The starting design is an 87-residue helical minibinder that lays three of its helices against a loop-rich face of a ChrR-like cupin domain-containing protein from Betaproteobacteria. All structures and binding outcomes here are computed, and none is checked by experiment.

Target: MKNKLPPIATLAFGVCLTMSAASAAPPGDMVMVTADEVKWADLPLIPGAKLAVLEGKMDKKAPFTARIKLPADAKVPAHWHPGVERVTVLSGTFNYGMGDKLDPEKTSPLGAGSLIVMPPKMRHFGWTKEETVIQINASGPWAFNFVNPADDPRKKK

Starting binder: DDFDDFDDIDNIIDLLKKIKPSEDEEALIVFFYQVASFFADLFDDDDDFEEISEELLDFVEENHGVENIEEFRERFRETYEYFKEDR

Here is the predicted structure of the unmutated complex.
Amino acid sequence: MKNKLPPIATLAFGVCLTMSAASAAPPGDMVMVTADEVKWADLPLIPGAKLAVLEGKMDKKAPFTARIKLPADAKVPAHWHPGVERVTVLSGTFNYGMGDKLDPEKTSPLGAGSLIVMPPKMRHFGWTKEETVIQINASGPWAFNFVNPADDPRKKK
Amino acid sequence: DDFDDFDDIDNIIDLLKKIKPSEDEEALIVFFYQVASFFADLFDDDDDFEEISEELLDFVEENHGVENIEEFRERFRETYEYFKEDR
């Protein structure tokens, strides 16, 4: 084996290049959002709720990170999303259920630290007793597709 | 049936009025792709989307102070078309 090549004398430069080829993503792809930097906006489809987009765009075909702040006594009617949705409970309690209509007796209380991973188009609902913050990780476009038209505030009546 | 579509825009405008106009452009953007999803289910014919969208966009331009209404229009249409295909 060749262990005395003159190119090894330029090794420090060449070795640095080869080692950096396994490097992590460029710094421009990094996102850091501290709790104080979270910007809450109104989410009128769920009364009293707020939404914050931390990373990505919820209307693009790409991953995003968002949070929903639900007020006390919130009701999230049965709905679904086109893609996989990952929900993490950050604070409070999200009372989660599956099905076509919100039924408080068919929910499980999910406290802070809980995770739900829902496959595409899974019909689910929830409610809160106290202010609750959840984080959503999914790919856009993301929207509420209500199962029952009567639950959709965009519908008349 | 077509009158039901027009009645729904009053509800959408009422929801839109809950978004504060000053520094809430992000809330407006978030609301718009919720509306795009709703419109994708509502309209069988895209001509109704174009007509109703102009009324909504005119309201937003007059009341919310959007910096680039044409960018909002294009983004809204693109999202609507995506939801249409996903159906």
């Amino acid at each position: 084996m060749k262990n005395k090549l003159p190119p090894i004398a330029t090794l420090a430069f060449g070795v640095c290049l080869t080692m950096s080829a396994a490097s992590a993503a460029p710094p421009g792809d990094m996102v850091m959002v501290t709790a104080d930097e979270v910007k809450w906006a109104d989410l009128p489809l769920i009364p009293g709720a707020k939404l914050a987009v931390l990373e990505g765009k919820m209307d693009k075909k790409a991953p995003f990170t968002a949070r929903i702040k639900l007020p006390a006594d919130a009701k999230v009617p049965a709905h679904w999303h086109p893609g996989v949705e990952r929900v993490t409970v950050l604070s409070g309690t999200f009372n989660y259920g599956m099905g076509d209509k919100l039924d408080p007796e068919k929910t499980s209380p999910l406290g802070a630290g809980s995770l739900i991973v829902m496959p595409p188009k899974m019909r689910h609902f929830g409610w809160t007793k106290e202010e609750t913050v959840i984080q959503i990780n999914a790919s856009g476009p993301w929207a509420f597709n209500f199962v029952n038209p009567a639950d959709d505030p965009r519908k008349k009546k | 049936d077509d009158f039901d579509d027009f009645d729904d825009i009053d509800n959408i405008i009422d929801l839109l009025k809950k978004i504060k106009p000053s520094e809430d452009e992000e809330a407006l953007i978030v609301f718009f792709y919720q509306v795009a999803s709703f419109f994708a289910d509502l309209f069988d014919d895209d001509d109704d989307f174009e007509e109703i969208s102009e009324e909504l966009l005119d309201f937003v331009e007059e009341n919310h102070g959007v910096e680039n209404i044409e960018e909002f229009r294009e983004r809204f249409r693109e999202t609507y078309e995506y939801f249409k295909e996903d159906r």

Binder helix 1 runs along target P153 to K156. On helix 2, binder Q34 hydrogen-bonds to the backbone of target W142 and F144, while helix 4 covers target P141. This design is the first baseline. Residues below are the binder's unless labelled as the target's.

E26L/T79N/Y82I is predicted to bind much worse. In the baseline, E26 grazes target V53, T79 and Y82 rest on target P141, and Y82 also meets target K61. The variant has no reliable pose, so losing the ring at 82 is only a possible cause.

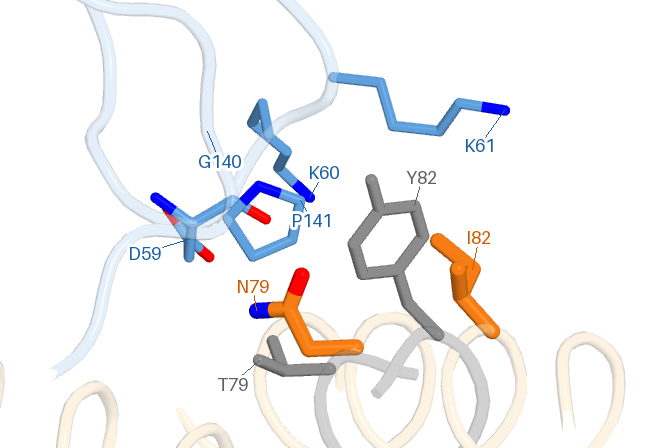
Y82I and T79N overlaid on the baseline pose near target D59, K61 and P141, with old side chains gray, new ones orange and target residues blue. Only one of the repeated predictions is pictured each time, with dashes for its possible hydrogen bonds; the text goes by what most predictions agree on, which may be fewer bonds.

N11D/A27M/F83Y is predicted to impair binding. N11 hydrogen-bonds to the backbone of target K155, A27 touches target A41, and F83 lies against target P141 and A143. Aspartate lacks the amide donor and the other substitutions add bulk, but the variant's uncertain placement leaves the cause open.

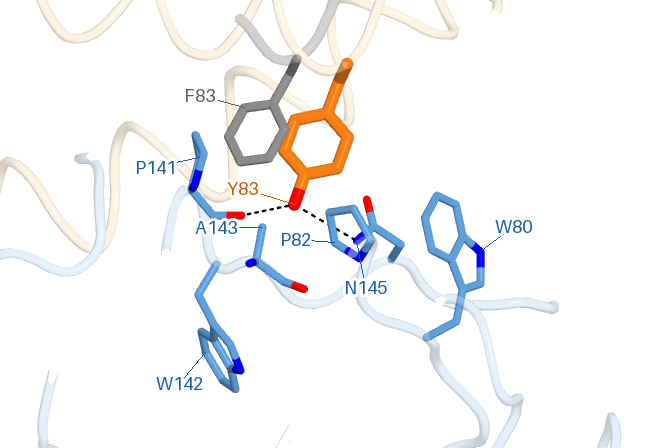
F83Y beside target P82, P141 and A143.

Predicted binding falls sharply with D7N/Y33R. D7 forms a salt bridge with target K156, and Y33 leans on target M58 and D59. No trustworthy pose emerges; neutralizing the acid or exchanging the ring for a long cation could each contribute.

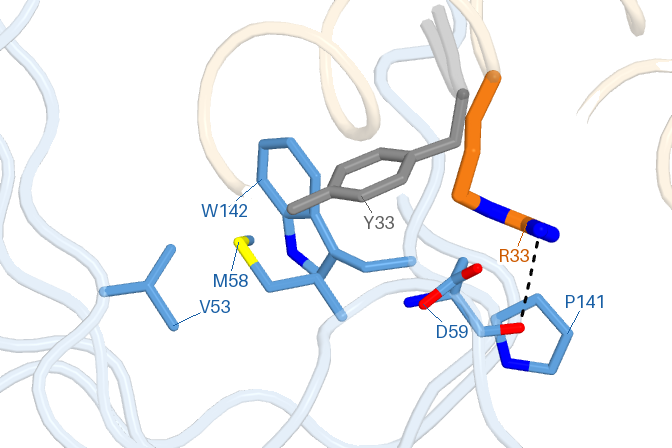
Y33R near target M58, D59 and W142.

D7W/N11Y is expected to bind worse. Aromatics replace two small polar residues that hold target R154 to K156. The new contacts are unresolved, but this basic stretch may prefer the original salt bridge and hydrogen bond.

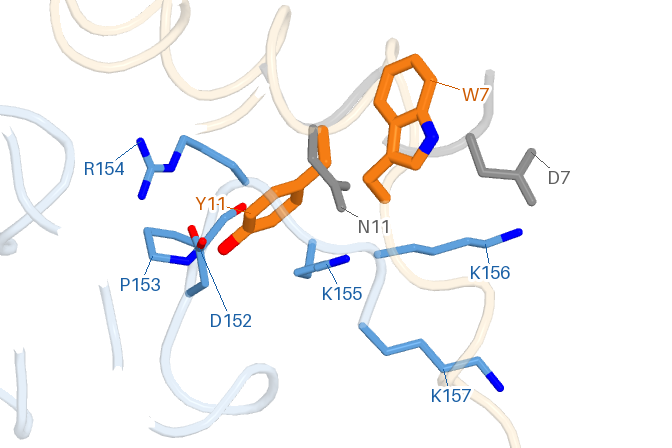
D7W and N11Y overlaid on the baseline pose along target D152 to K157.

I12V/Y33R/F38V is predicted to impair binding severely. I12 and F38 both press on target R154, with F38 also reaching target D152 and K155. Valines plausibly cover less of these side chains, although the variant docks unreliably and also loses the Y33 ring beside target M58.

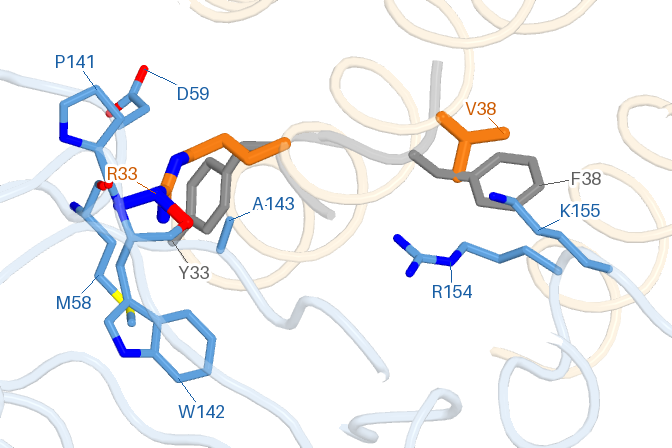
Y33R and F38V with target M58, D59, R154 and K155.

T79N/Y82F/D86N is predicted to improve binding and becomes the baseline. N79 keeps threonine's contact with target P141 and adds packing and a hydrogen bond to the backbone of target D59. F82 retains target K61 and P141 and gains target P82, which residue 86 now only brushes. Elsewhere, E26 gains a salt bridge with target K57 and F83 reaches target W142, while D24 leaves the like-charged target D42 and A27 loosens from target A41. The added hydrogen bond and proline packing may explain the gain, but no substitution is tested alone.

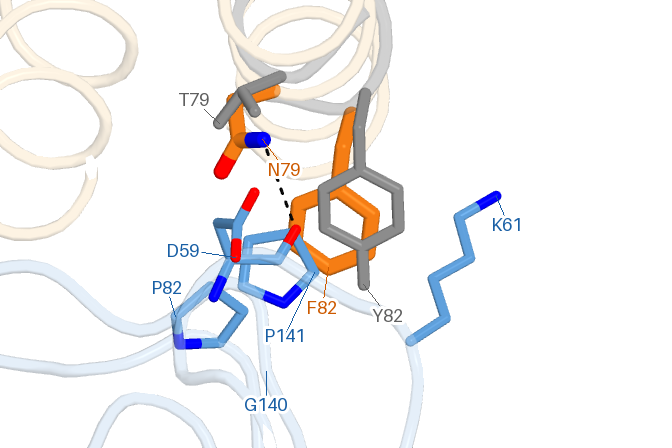
Y82F and T79N among target D59, K61, P82 and P141.

D10E/S22E/Y33V is predicted to bind far worse than this new baseline. Neither D10 nor S22 has a consistent target partner, whereas Y33 contacts target M58, D59 and W142. With no dependable pose, the contacts cannot say whether the smaller side chain, the glutamates or their combination is responsible.

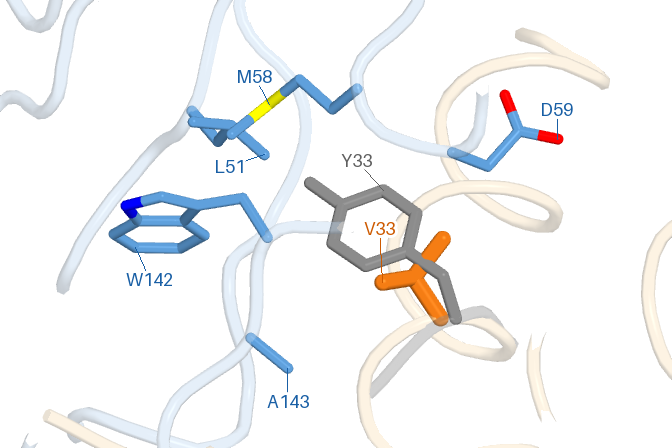
Y33V overlaid on the baseline pose near target M58, D59 and W142.

I12V/A27L/E78R brings a large predicted loss of binding. V12 still contacts target R154, and L27 rests on target A41, which alanine only skimmed. R78 puts a positive charge near target K60, where glutamate made slight contact. Repulsion is a reasonable explanation, though unisolated.

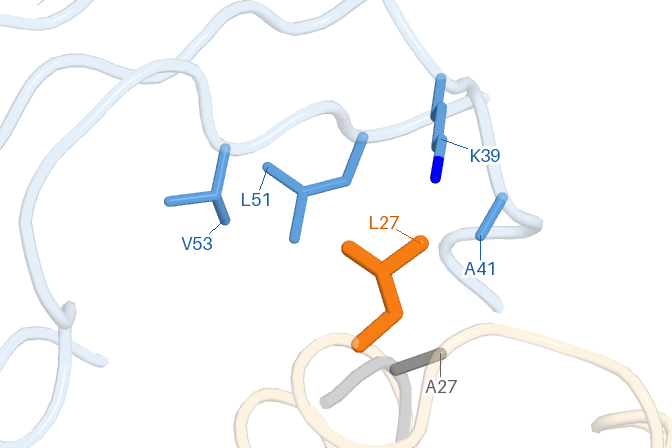
A27L beside target A41, L51 and V53.

With D4S/L15F/R87T, binding is predicted to be much poorer. L15 nestles among target P44, P153 and R154, D4 grazes target K156, and the R87 backbone hydrogen-bonds to target K121. A rigid ring may fit leucine's niche badly, but the variant cannot be placed well enough to tell.

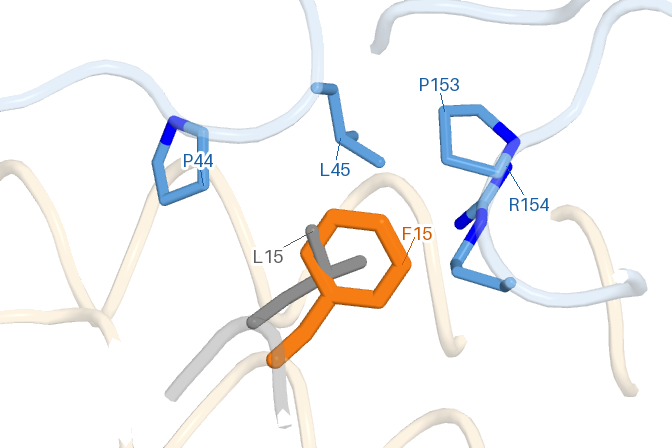
L15F among target P44, L45, P153 and R154.

S37L/F38W/F82Y is predicted to impair binding greatly. Leucine cannot make the side-chain hydrogen bond that S37 offers target N145, tryptophan needs more room against target R154 and K155, and tyrosine returns a hydroxyl near the target prolines. These are possible costs, since the bound arrangement is uncertain.

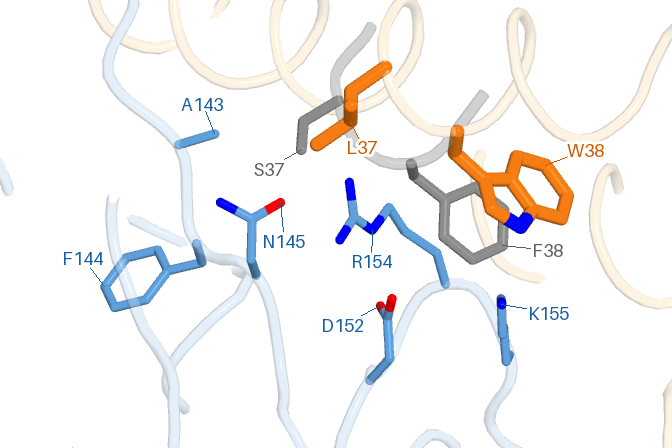
F38W and S37L near target N145, D152, R154 and K155.

I19G/G65K is predicted to bind worse. Residue 19 skims target P44 before and after, with glycine also grazing target D42, and residue 65 has no steady partner either way. L15 loses target P44, although N11 gains a hydrogen bond to the backbone of target R154. Glycine may loosen the loop following helix 1.

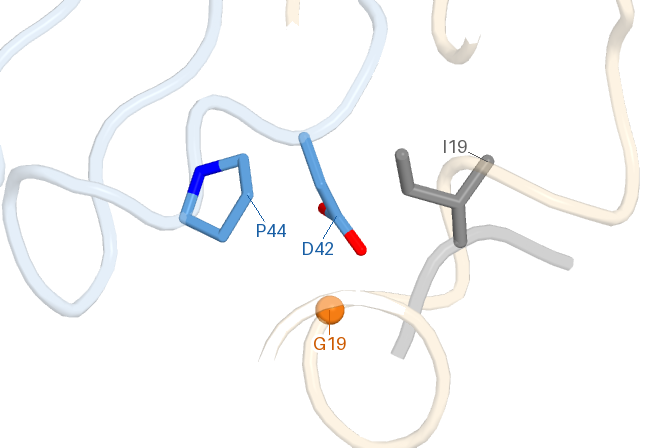
I19G near target D42 and P44, with the baseline binder overlaid on the new pose.

Modelled binding drops steeply for K20R/Q34Y/F82D. K20 has no lasting contact, but Q34 fits against target L45 and A143 while bonding to the target backbone. Tyrosine cannot copy that amide's bonding pattern, and aspartate puts charge where F82 covers prolines. Either might explain the lack of a convincing pose.

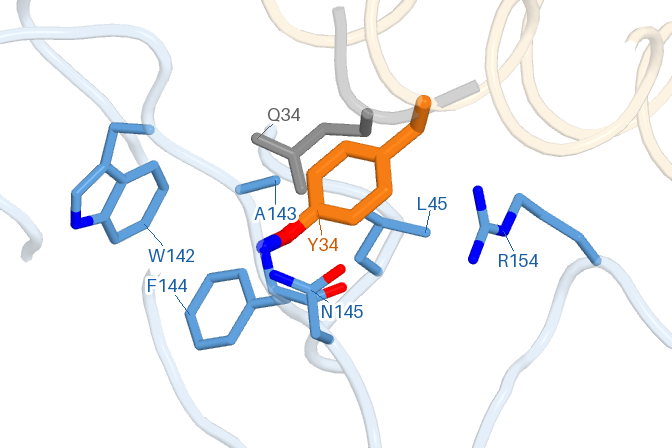
Q34Y beside target L45, W142, A143 and F144.

F82Y/N86F is predicted to bind much worse. F86 settles onto target W80, P82 and K121, which asparagine scarcely reached, and E26 gains target V53. However, residue 82 loses target P82, F83 loses target W142, and N79 loses both target P141 and its hydrogen bond to target D59. New packing at the helix end seems to come at the expense of more useful contacts.

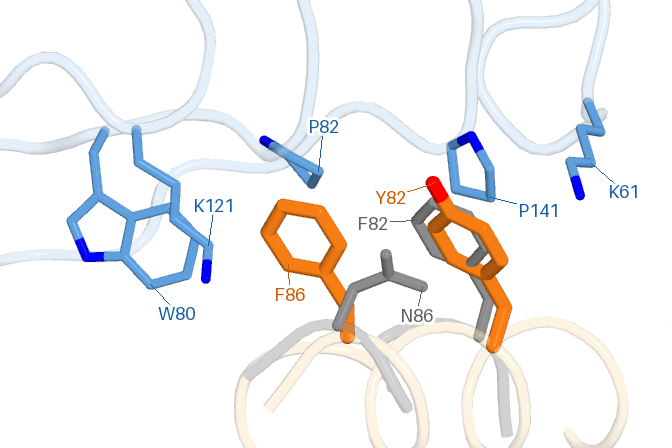
F82Y and N86F with target K61, W80, P82, K121 and P141.

E26Y/S37R/N86E is expected to weaken binding substantially. It removes the acid paired with target K57, replaces the small serine at target N145 with a long cation, and adds charge near target P82. The first two look costly, but no credible pose confirms this.

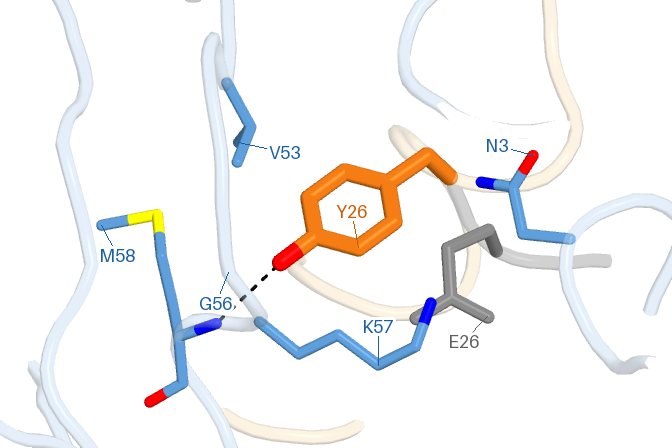
E26Y near target V53, K57 and M58.

For L15D/S37Y/F82W, the prediction is far worse binding. Aspartate brings charge to leucine's site by target P44 and P153, while larger side chains replace S37 at target N145 and F82 at target P141. Lost nonpolar contact and crowding are both plausible, with the variant's position unresolved.

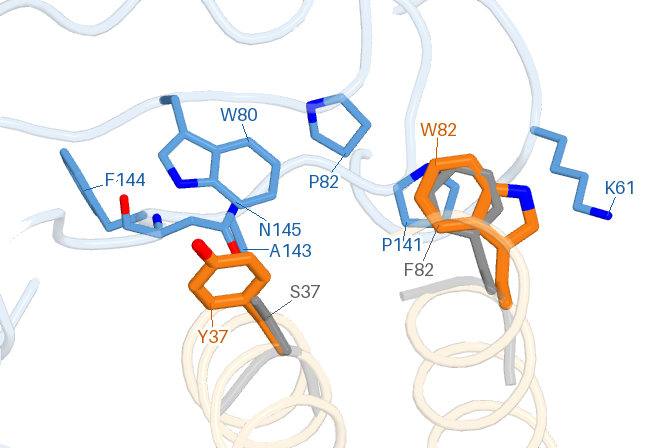
S37Y and F82W overlaid on the baseline pose near target P82, P141 and N145.

I29R/Y33V is predicted to improve binding greatly and is carried forward. R29 forms a salt bridge with target D59, which isoleucine hardly reached. V33 keeps target D59 and W142 and exchanges target M58 for P141. E26 gains packing on target V53 and R75 on target D59, while F83 loses target W142. Y33V fares badly alongside D10E/S22E, so its companions evidently matter; valine may leave room for the arginine, but neither earns the credit alone.

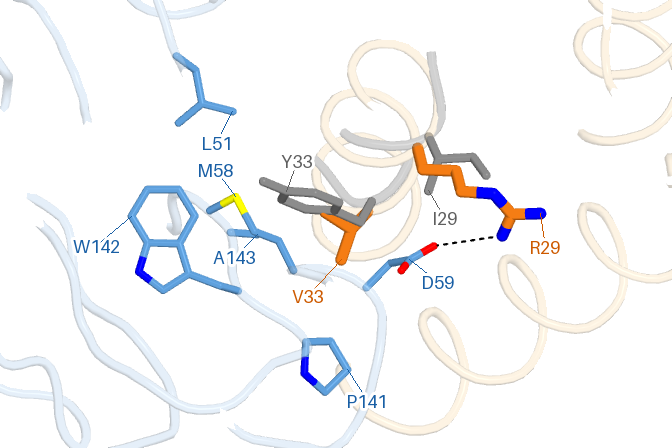
Y33V and I29R beside target M58, D59, P141 and W142.

The best design carries I29R/Y33V/T79N/Y82F/D86N. Its interface is confidently modelled, and it is predicted to bind far better than the start.

Final binder: DDFDDFDDIDNIIDLLKKIKPSEDEEALRVFFVQVASFFADLFDDDDDFEEISEELLDFVEENHGVENIEEFRERFRENYEFFKENR

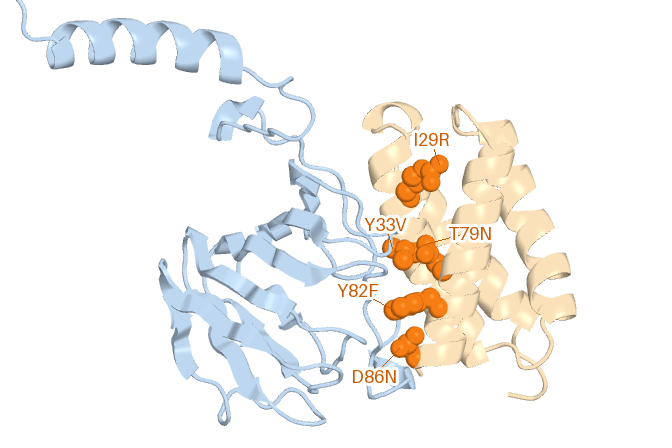
The final complex, with the target pale blue, the binder pale orange and side chains that differ from the start as orange spheres.

The predictions favor a binder whose helix 2 offers an amide, Q34, to the backbone of target W142 and F144, and a small hydroxyl, S37, to target N145. Around target D59 they favor a cation at 29 paired with a compact valine at 33, supported by R75 and a hydrogen-bonding N79. Nonpolar I12, L15 and F38 surround target R154, phenylalanines at 82 and 83 cover target P82 and P141, and acids at 7 and 26 pair with target K156 and K57, respectively.

They disfavor variants with bulky side chains at 34 or 37, a ring or charge at 15, a resized 38, no ring at 82, glycine at 19, a cation at 78 or phenylalanine at 86. Every variant combines substitutions, so each of these single-position preferences remains an inference.